# Changing a minibinder against At3g28853

The target is the putative B3 domain-containing protein At3g28853 from Arabidopsis thaliana.

Target sequence: MADNIDLELSLQTNHSMIINKRLTQSDVDYNNRLHLPKREFEQFILPEMEWELVMNLRNSVEVIVKDVNGNEYHVTLVKYQNGHYYFMGKWMDIVRAKGYKRDDEISLLWDKSNEVFYII

Starting binder sequence: DPTQRRRIERLERRLRRALAGHRRGRSADDTVREFYRALQRAKNGAGDEPETYLFERIFLEFLRELFAMQ

Folding the sequences together gives this model.
Amino acid sequence: MADNIDLELSLQTNHSMIINKRLTQSDVDYNNRLHLPKREFEQFILPEMEWELVMNLRNSVEVIVKDVNGNEYHVTLVKYQNGHYYFMGKWMDIVRAKGYKRDDEISLLWDKSNEVFYII
Amino acid sequence: DPTQRRRIERLERRLRRALAGHRRGRSADDTVREFYRALQRAKNGAGDEPETYLFERIFLEFLRELFAMQ
């Protein structure tokens, strides 16, 4: 029942749950941050987040990122004064584990039921 | 909508076939790449129609199943 209702609401919107990004040099160097695409994040991810999580983004929030192999990473999600969104904290742990380089492409999916990101 | 249902059924078949390949020994990374390719094919055929979001929900459910096997 609840899944059917969520499906009907989803059919009323024309949007994607997946953010795709080509990594920049700054995303994979010692700056230790992933710059999230602002427009896509605000249009597709934010509305699926619980209000309390969203209210705390300016103070940063710890979120879980899972990969395909079941590894869990803990990063911080933050909205900076410039209005942009970033993964920070232990983002470089993911970069090192995956061997990400500039121009690599990643996808992030938000799972609102479990409140986790999947990185592919 | 019969056209939408057929697209969903094709996506589900492709994802289930990829999952079966994982059970037979294909790596999780290769399985996820096959999942993603199947999703992109379904989305390209549908454009920006509402069913695109449904494709992503189905993809997420299969991804959760794959993670549970790990």

All structures and shifts in binding described here are computed predictions, not laboratory observations.

## V32->F

With the starting binder as the template, what does V32->F do in helix 2?

The mutant ranks just as poorly, so the template stays. Neither binder has a reliably predicted position on the target, leaving no contacts to compare.

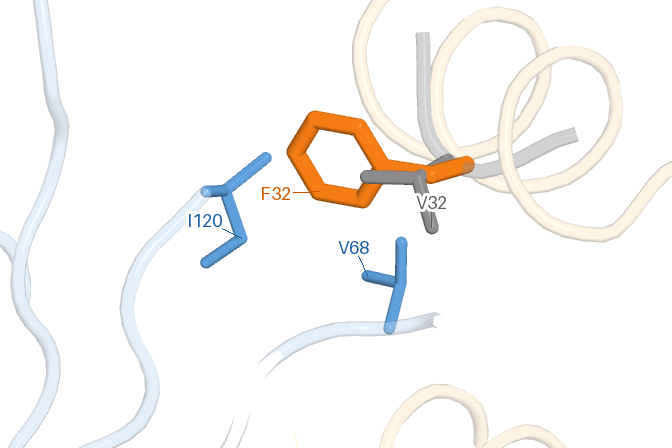
V32->F near target V68 and I120, with the old side chain gray, the new one orange and target residues blue. In every panel, a dashed line is a polar contact in that particular model; the description keeps to bonds found in a majority of the models.

## K43->Q and E56->T

What happens when K43->Q in helix 2 is paired with E56->T in helix 3?

The ranking remains equally poor, and neither change is kept. The binder's placement is still too uncertain to interpret.

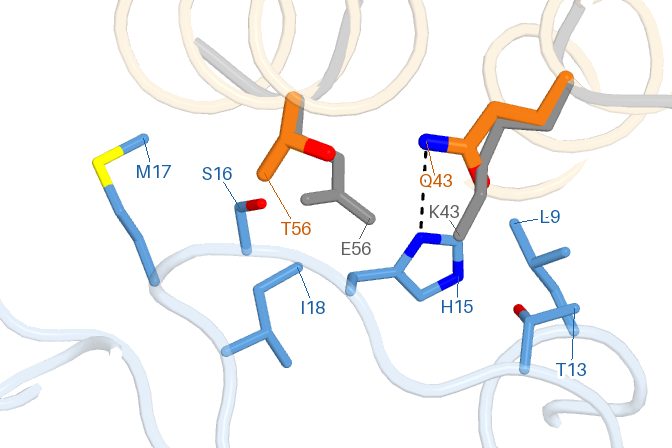
E56->T and K43->Q near target H15, S16, M17 and I18, with the old binder overlaid on the new pose.

## K43->Q and L63->I

How does K43->Q fare alongside L63->I in helix 3?

This mutant ranks higher and becomes the template. The binder now has a credible placement, with I63 against target Y118, while its Q43 makes no lasting contact. Branched isoleucine may fit well against the aromatic ring, although neither change is tested alone.

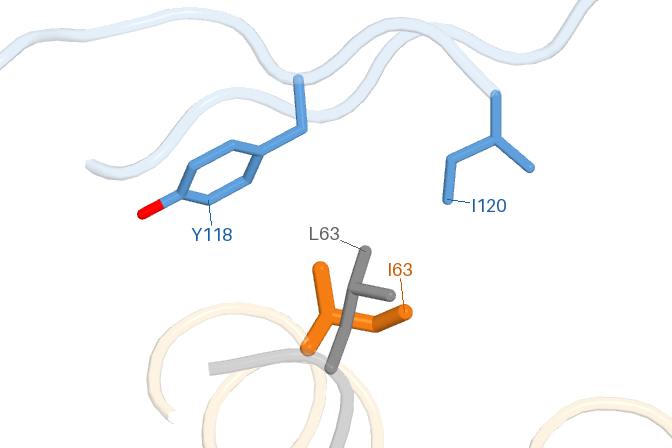
L63->I beside target Y118 and I120.

## Y36->K and E49->P

What follows from Y36->K in helix 2 together with E49->P in helix 3?

The pair ranks higher, and both changes carry forward. Binder K36, like the tyrosine before it, hydrogen-bonds to target S107 and rests on I120. Binder P49 lies against target H15, whereas glutamate only grazed N14. Binder F59 and F67 also gain contact with target I120. Better hydrophobic packing may explain the result, but the credit cannot be divided between the changes.

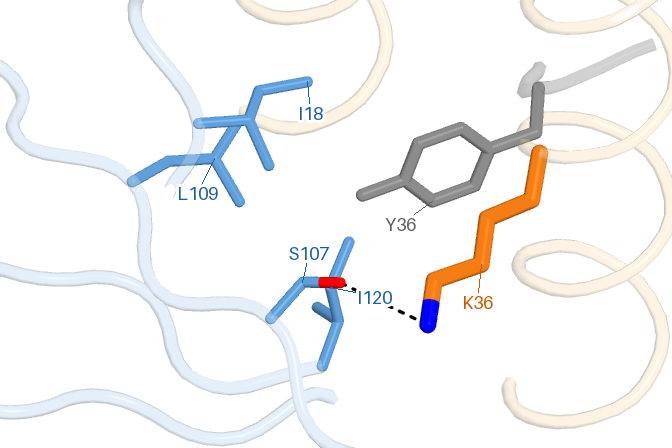
Y36->K among target I18, S107, L109 and I120.

## P49->Q

Does P49->Q, which replaces a rigid ring with a flexible amide, shift the ranking?

It stays about level, and the template keeps proline. Glutamine gives up target H15 and merely brushes N14. Binder R64 gains a hydrogen bond to target S113, while binder K36 loses its bond to S107 and binder I63 leaves I120. Proline's contact appears dispensable.

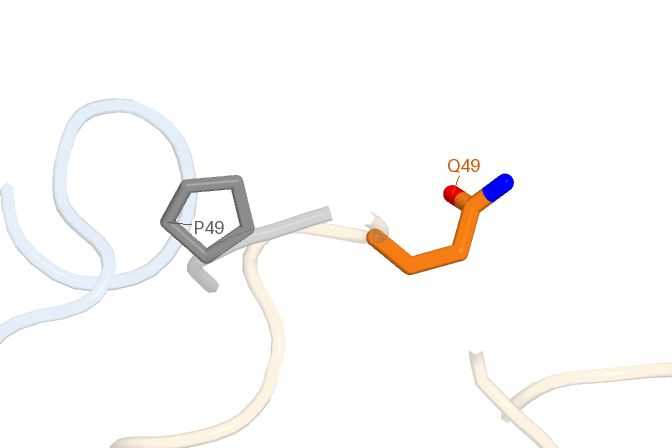
P49->Q with the old binder overlaid on the new pose and no target residue near enough to draw.

## K36->W and P49->Q

Where does a mutant with both K36->W and P49->Q land?

It ranks lower and is set aside. Tryptophan lies against target I18 and S107 without lysine's hydrogen bond or I120 contact, and position 49 moves from target H15 to S10. Binder Q43 gains hydrogen bonds to target N14 and H15, but binder V32, Y53 and E56 lose their packing with V68, M17 and S16, respectively. Since P49->Q alone is neutral, the bulky tryptophan is the likely cause, perhaps by displacing the binder.

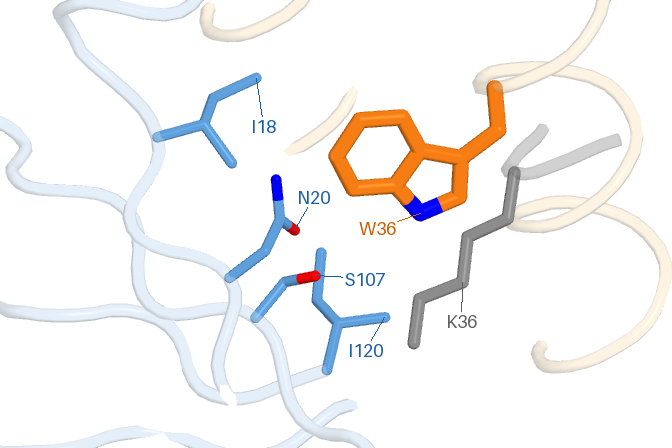
K36->W near target I18, N20, S107 and I120.

## K36->L

What does K36->L, with its uncharged aliphatic side chain, do?

The mutant roughly ties with the template, which keeps lysine. Leucine holds neither target S107 nor I120, and binder L60 and R64 lose contact with Y118. New contacts from binder P50 and Y53 to target D6, L7 and S10 may compensate.

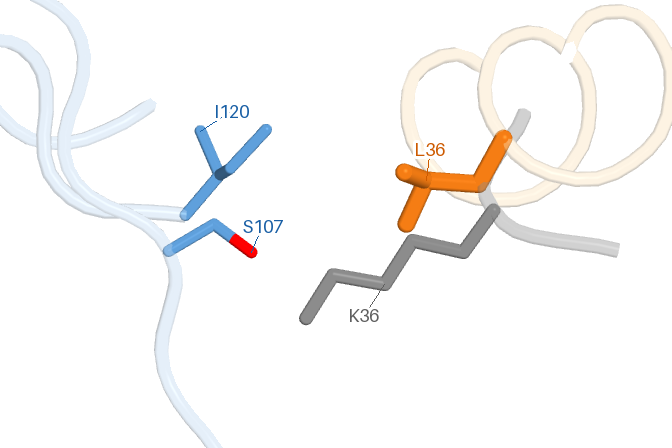
K36->L with target S107 and I120.

## P49->D

How does the binder respond to P49->D?

It ranks lower, so proline stays. Aspartate loses target H15 and finds no steady partner. Binder K36 loses its bond to target S107 and binder I63 leaves I120, but both also happen with the neutral P49->Q, so these losses do not explain the drop. Negative charge may be unwelcome here.

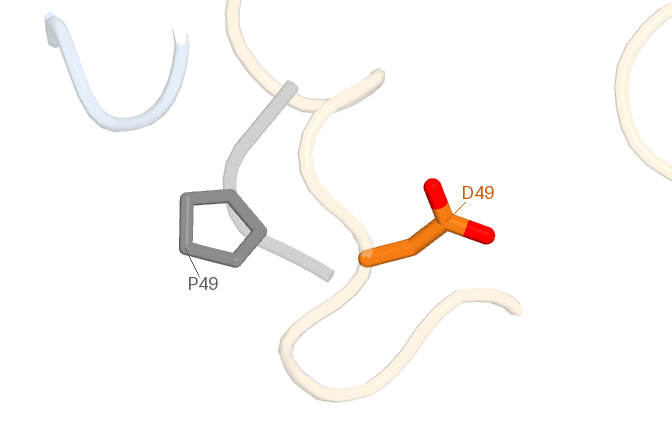
P49->D with the old binder superimposed on the new pose and no target residue within drawing range.

## F67->V

What is the effect of F67->V, near the end of helix 3?

The mutant ranks far higher and takes over as the template. Phenylalanine spread across target K66, D67, V68, Y118 and I120, whereas valine touches just V68 and Y118. Binder D29 gains a hydrogen bond to target N69, though binder K36 loses its bond to S107. The ring may have crowded this patch, with compact valine letting the helices settle better.

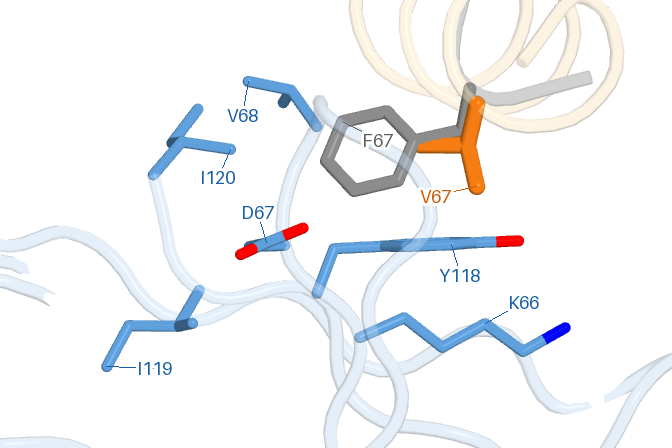
F67->V near target K66, D67, V68, Y118 and I120.

## V32->A

How does V32->A compare with the template?

It ranks slightly higher and is carried forward. Alanine keeps valine's contact with target V68 but no longer reaches I120. Binder D29 gains a salt bridge to target K98, binder K36 regains its S107 bond, and binder E56 meets M17. The smaller side chain may allow helix 2 a closer approach.

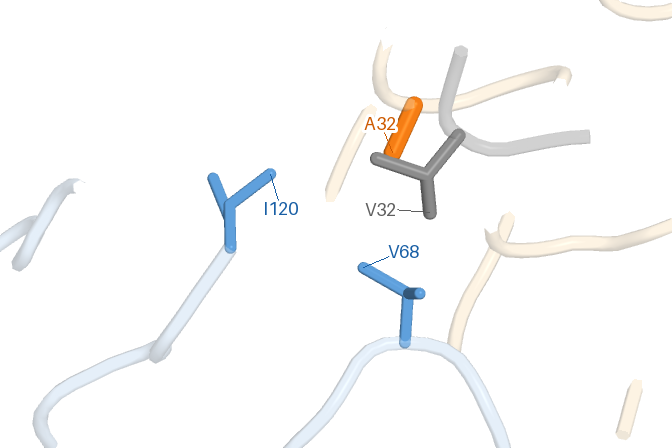
V32->A beside target V68 and I120.

## L54->M and V67->K

What comes of combining L54->M and V67->K in helix 3?

This mutant ranks far lower and is dropped. It can no longer be placed reliably on the target. Binder L54 had no lasting contact, while V67 rested on target Y118, so a charge at that hydrophobic patch is the likelier cause, though it is not tested separately.

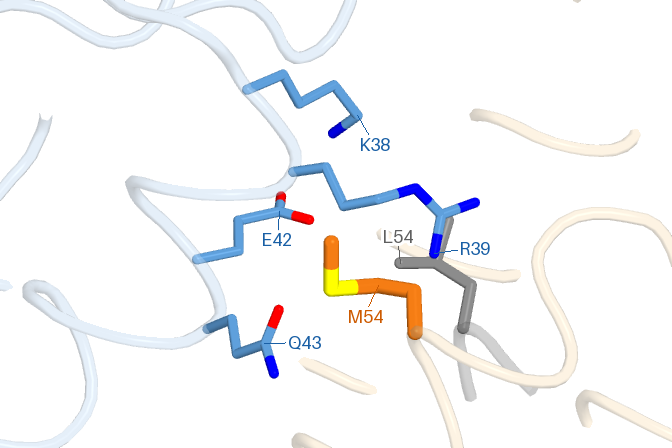
L54->M with target K38, R39, E42 and Q43, the old binder overlaid on the new pose.

## L54->V and I58->L

Do L54->V and I58->L, both in helix 3, alter the ranking?

It hardly moves, and the template stands. Neither position steadily touches the target before or after, which probably explains the tolerance. Binder D29 loses its salt bridge to target K98, while binder P50, T52 and Y53 pick up L9, S16 and Q12, respectively.

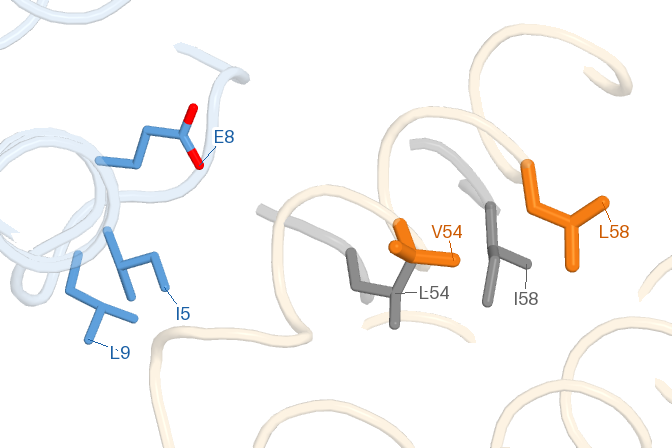
L54->V and I58->L with target I5, E8 and L9.

## K36->V and G45->A

What do K36->V and G45->A do together in helix 2?

The mutant ranks about the same, and neither is adopted. Valine retains contact with target I120, but its side chain cannot hydrogen-bond to S107. Binder R33 gains a bond to the I120 backbone, possibly making up the difference. Position 45 has no stable contact either way.

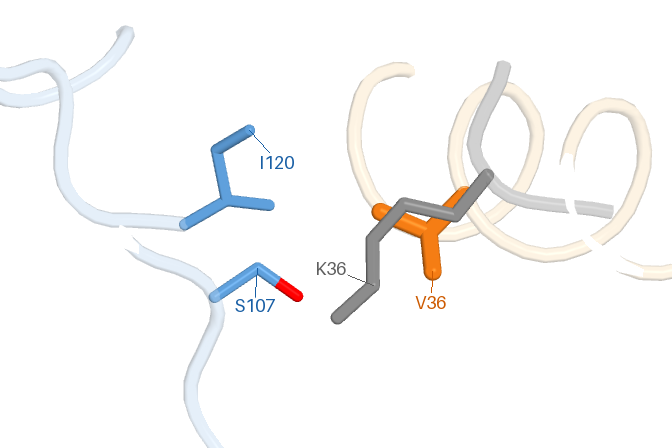
K36->V next to target S107 and I120.

## K36->S

How does the short, polar side chain of K36->S fare?

The ranking is essentially unchanged, so lysine remains. Serine lacks the bond to target S107 and only skims I120, while binder Y53 gains a hydrogen bond to target S10. Lysine's contacts seem to be optional.

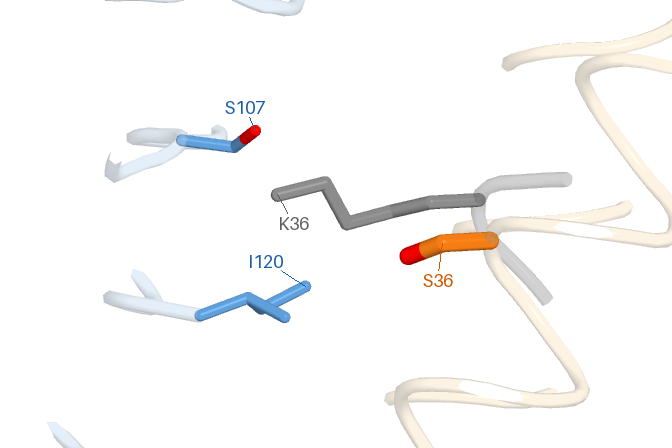
K36->S near target S107 and I120.

## L60->R and V67->K

Where do L60->R and V67->K leave the binder?

It ranks far lower, and both changes are discarded. Binder L60 lay among target M17, L109, D111 and Y118, and binder V67 against Y118; now no dependable placement emerges. Burying charges on this largely hydrophobic surface is probably costly. Because V67->K also appears in the earlier steep drop, arginine's own effect is unknown.

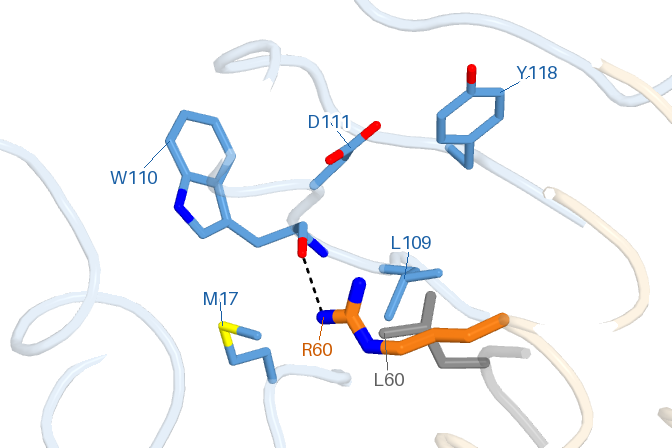
L60->R among target M17, L109, W110, D111 and Y118.

## K36->F and R64->V

What results from K36->F in helix 2 with R64->V in helix 3?

The combination ranks lower, leaving the template in place. Phenylalanine touches target I18, S107 and I120 but lacks lysine's hydrogen bond. Valine keeps arginine's contact with target Y118 but forfeits its salt bridge to D111. Aromatic bulk, the lost charge pair or both could be responsible.

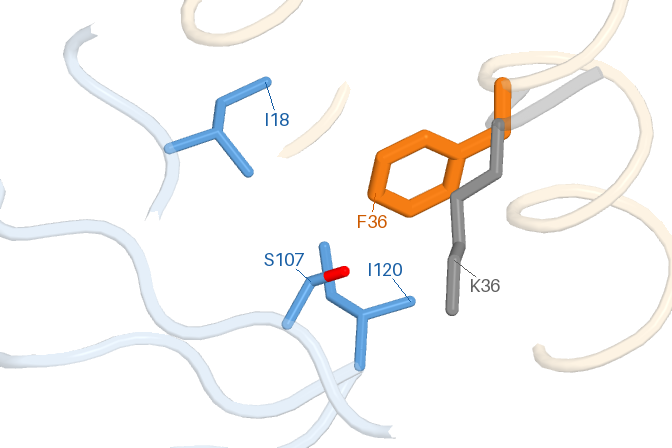
K36->F beside target I18, S107 and I120.

## E56->T

What does E56->T do on its own in the current template?

The mutant ranks higher, and the change is kept. Both side chains lie against target S16, M17 and I18. Glutamate hydrogen-bonded to S16 and the M17 backbone, whereas threonine bonds to the S16 backbone. Binder K36 adds a bond to the target I120 backbone, and binder V67 touches V68. A short, neutral residue may sit more comfortably here. With K43->Q in the starting binder, this change made no difference, suggesting that its benefit depends on the surrounding interface.

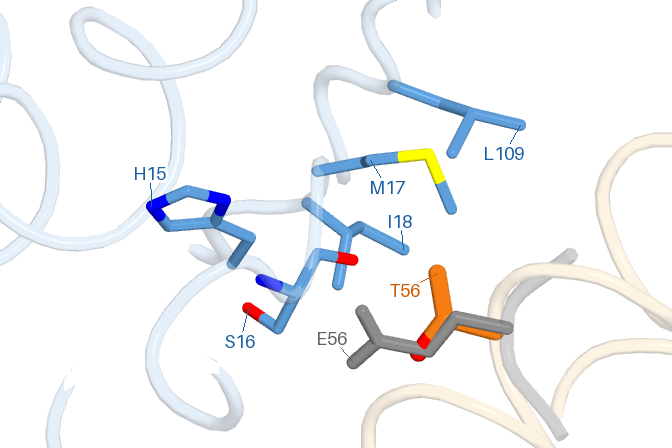
E56->T near target H15, S16, M17, I18 and L109.

## What this target wants from a binder

The best design carries V32->A, Y36->K, K43->Q, E49->P, E56->T, L63->I and F67->V. It ranks far higher than the start and has a confidently predicted interface.

Final binder sequence: DPTQRRRIERLERRLRRALAGHRRGRSADDTAREFKRALQRAQNGAGDPPETYLFTRIFLEFIRELVAMQ

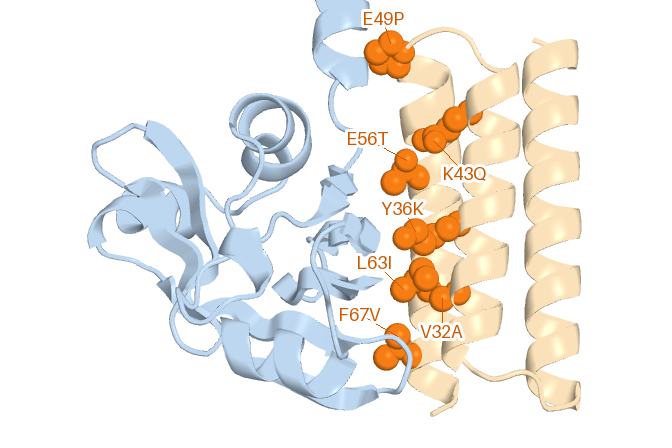
The final complex, with the target pale blue, the binder pale orange and side chains that differ from the start as orange spheres.

The predictions favor a hydrophobic face on helix 3, where binder F59, L60 and I63 together cover target I18, L109, Y118 and I120. Near target V68 they prefer compact side chains: valine over phenylalanine at binder position 67 by a wide margin, and alanine over valine at 32 slightly. Threonine at 56 suits the target's S16 to I18 stretch, with binder Y53 and R57 also resting on M17.

Around this core, the favored design pairs binder D29 with target N69 and K98, and binder R64 with target D111. Binder position 36 accepts lysine, leucine, valine or serine, position 49 takes proline or glutamine, and 54 and 58 tolerate conservative swaps.

The predictions argue against aspartate at 49 and probably against large aromatics at 36. They also disfavor mutants that put positive charge on the hydrophobic face, particularly at 67, or remove the R64 salt bridge, although that evidence comes only from paired changes.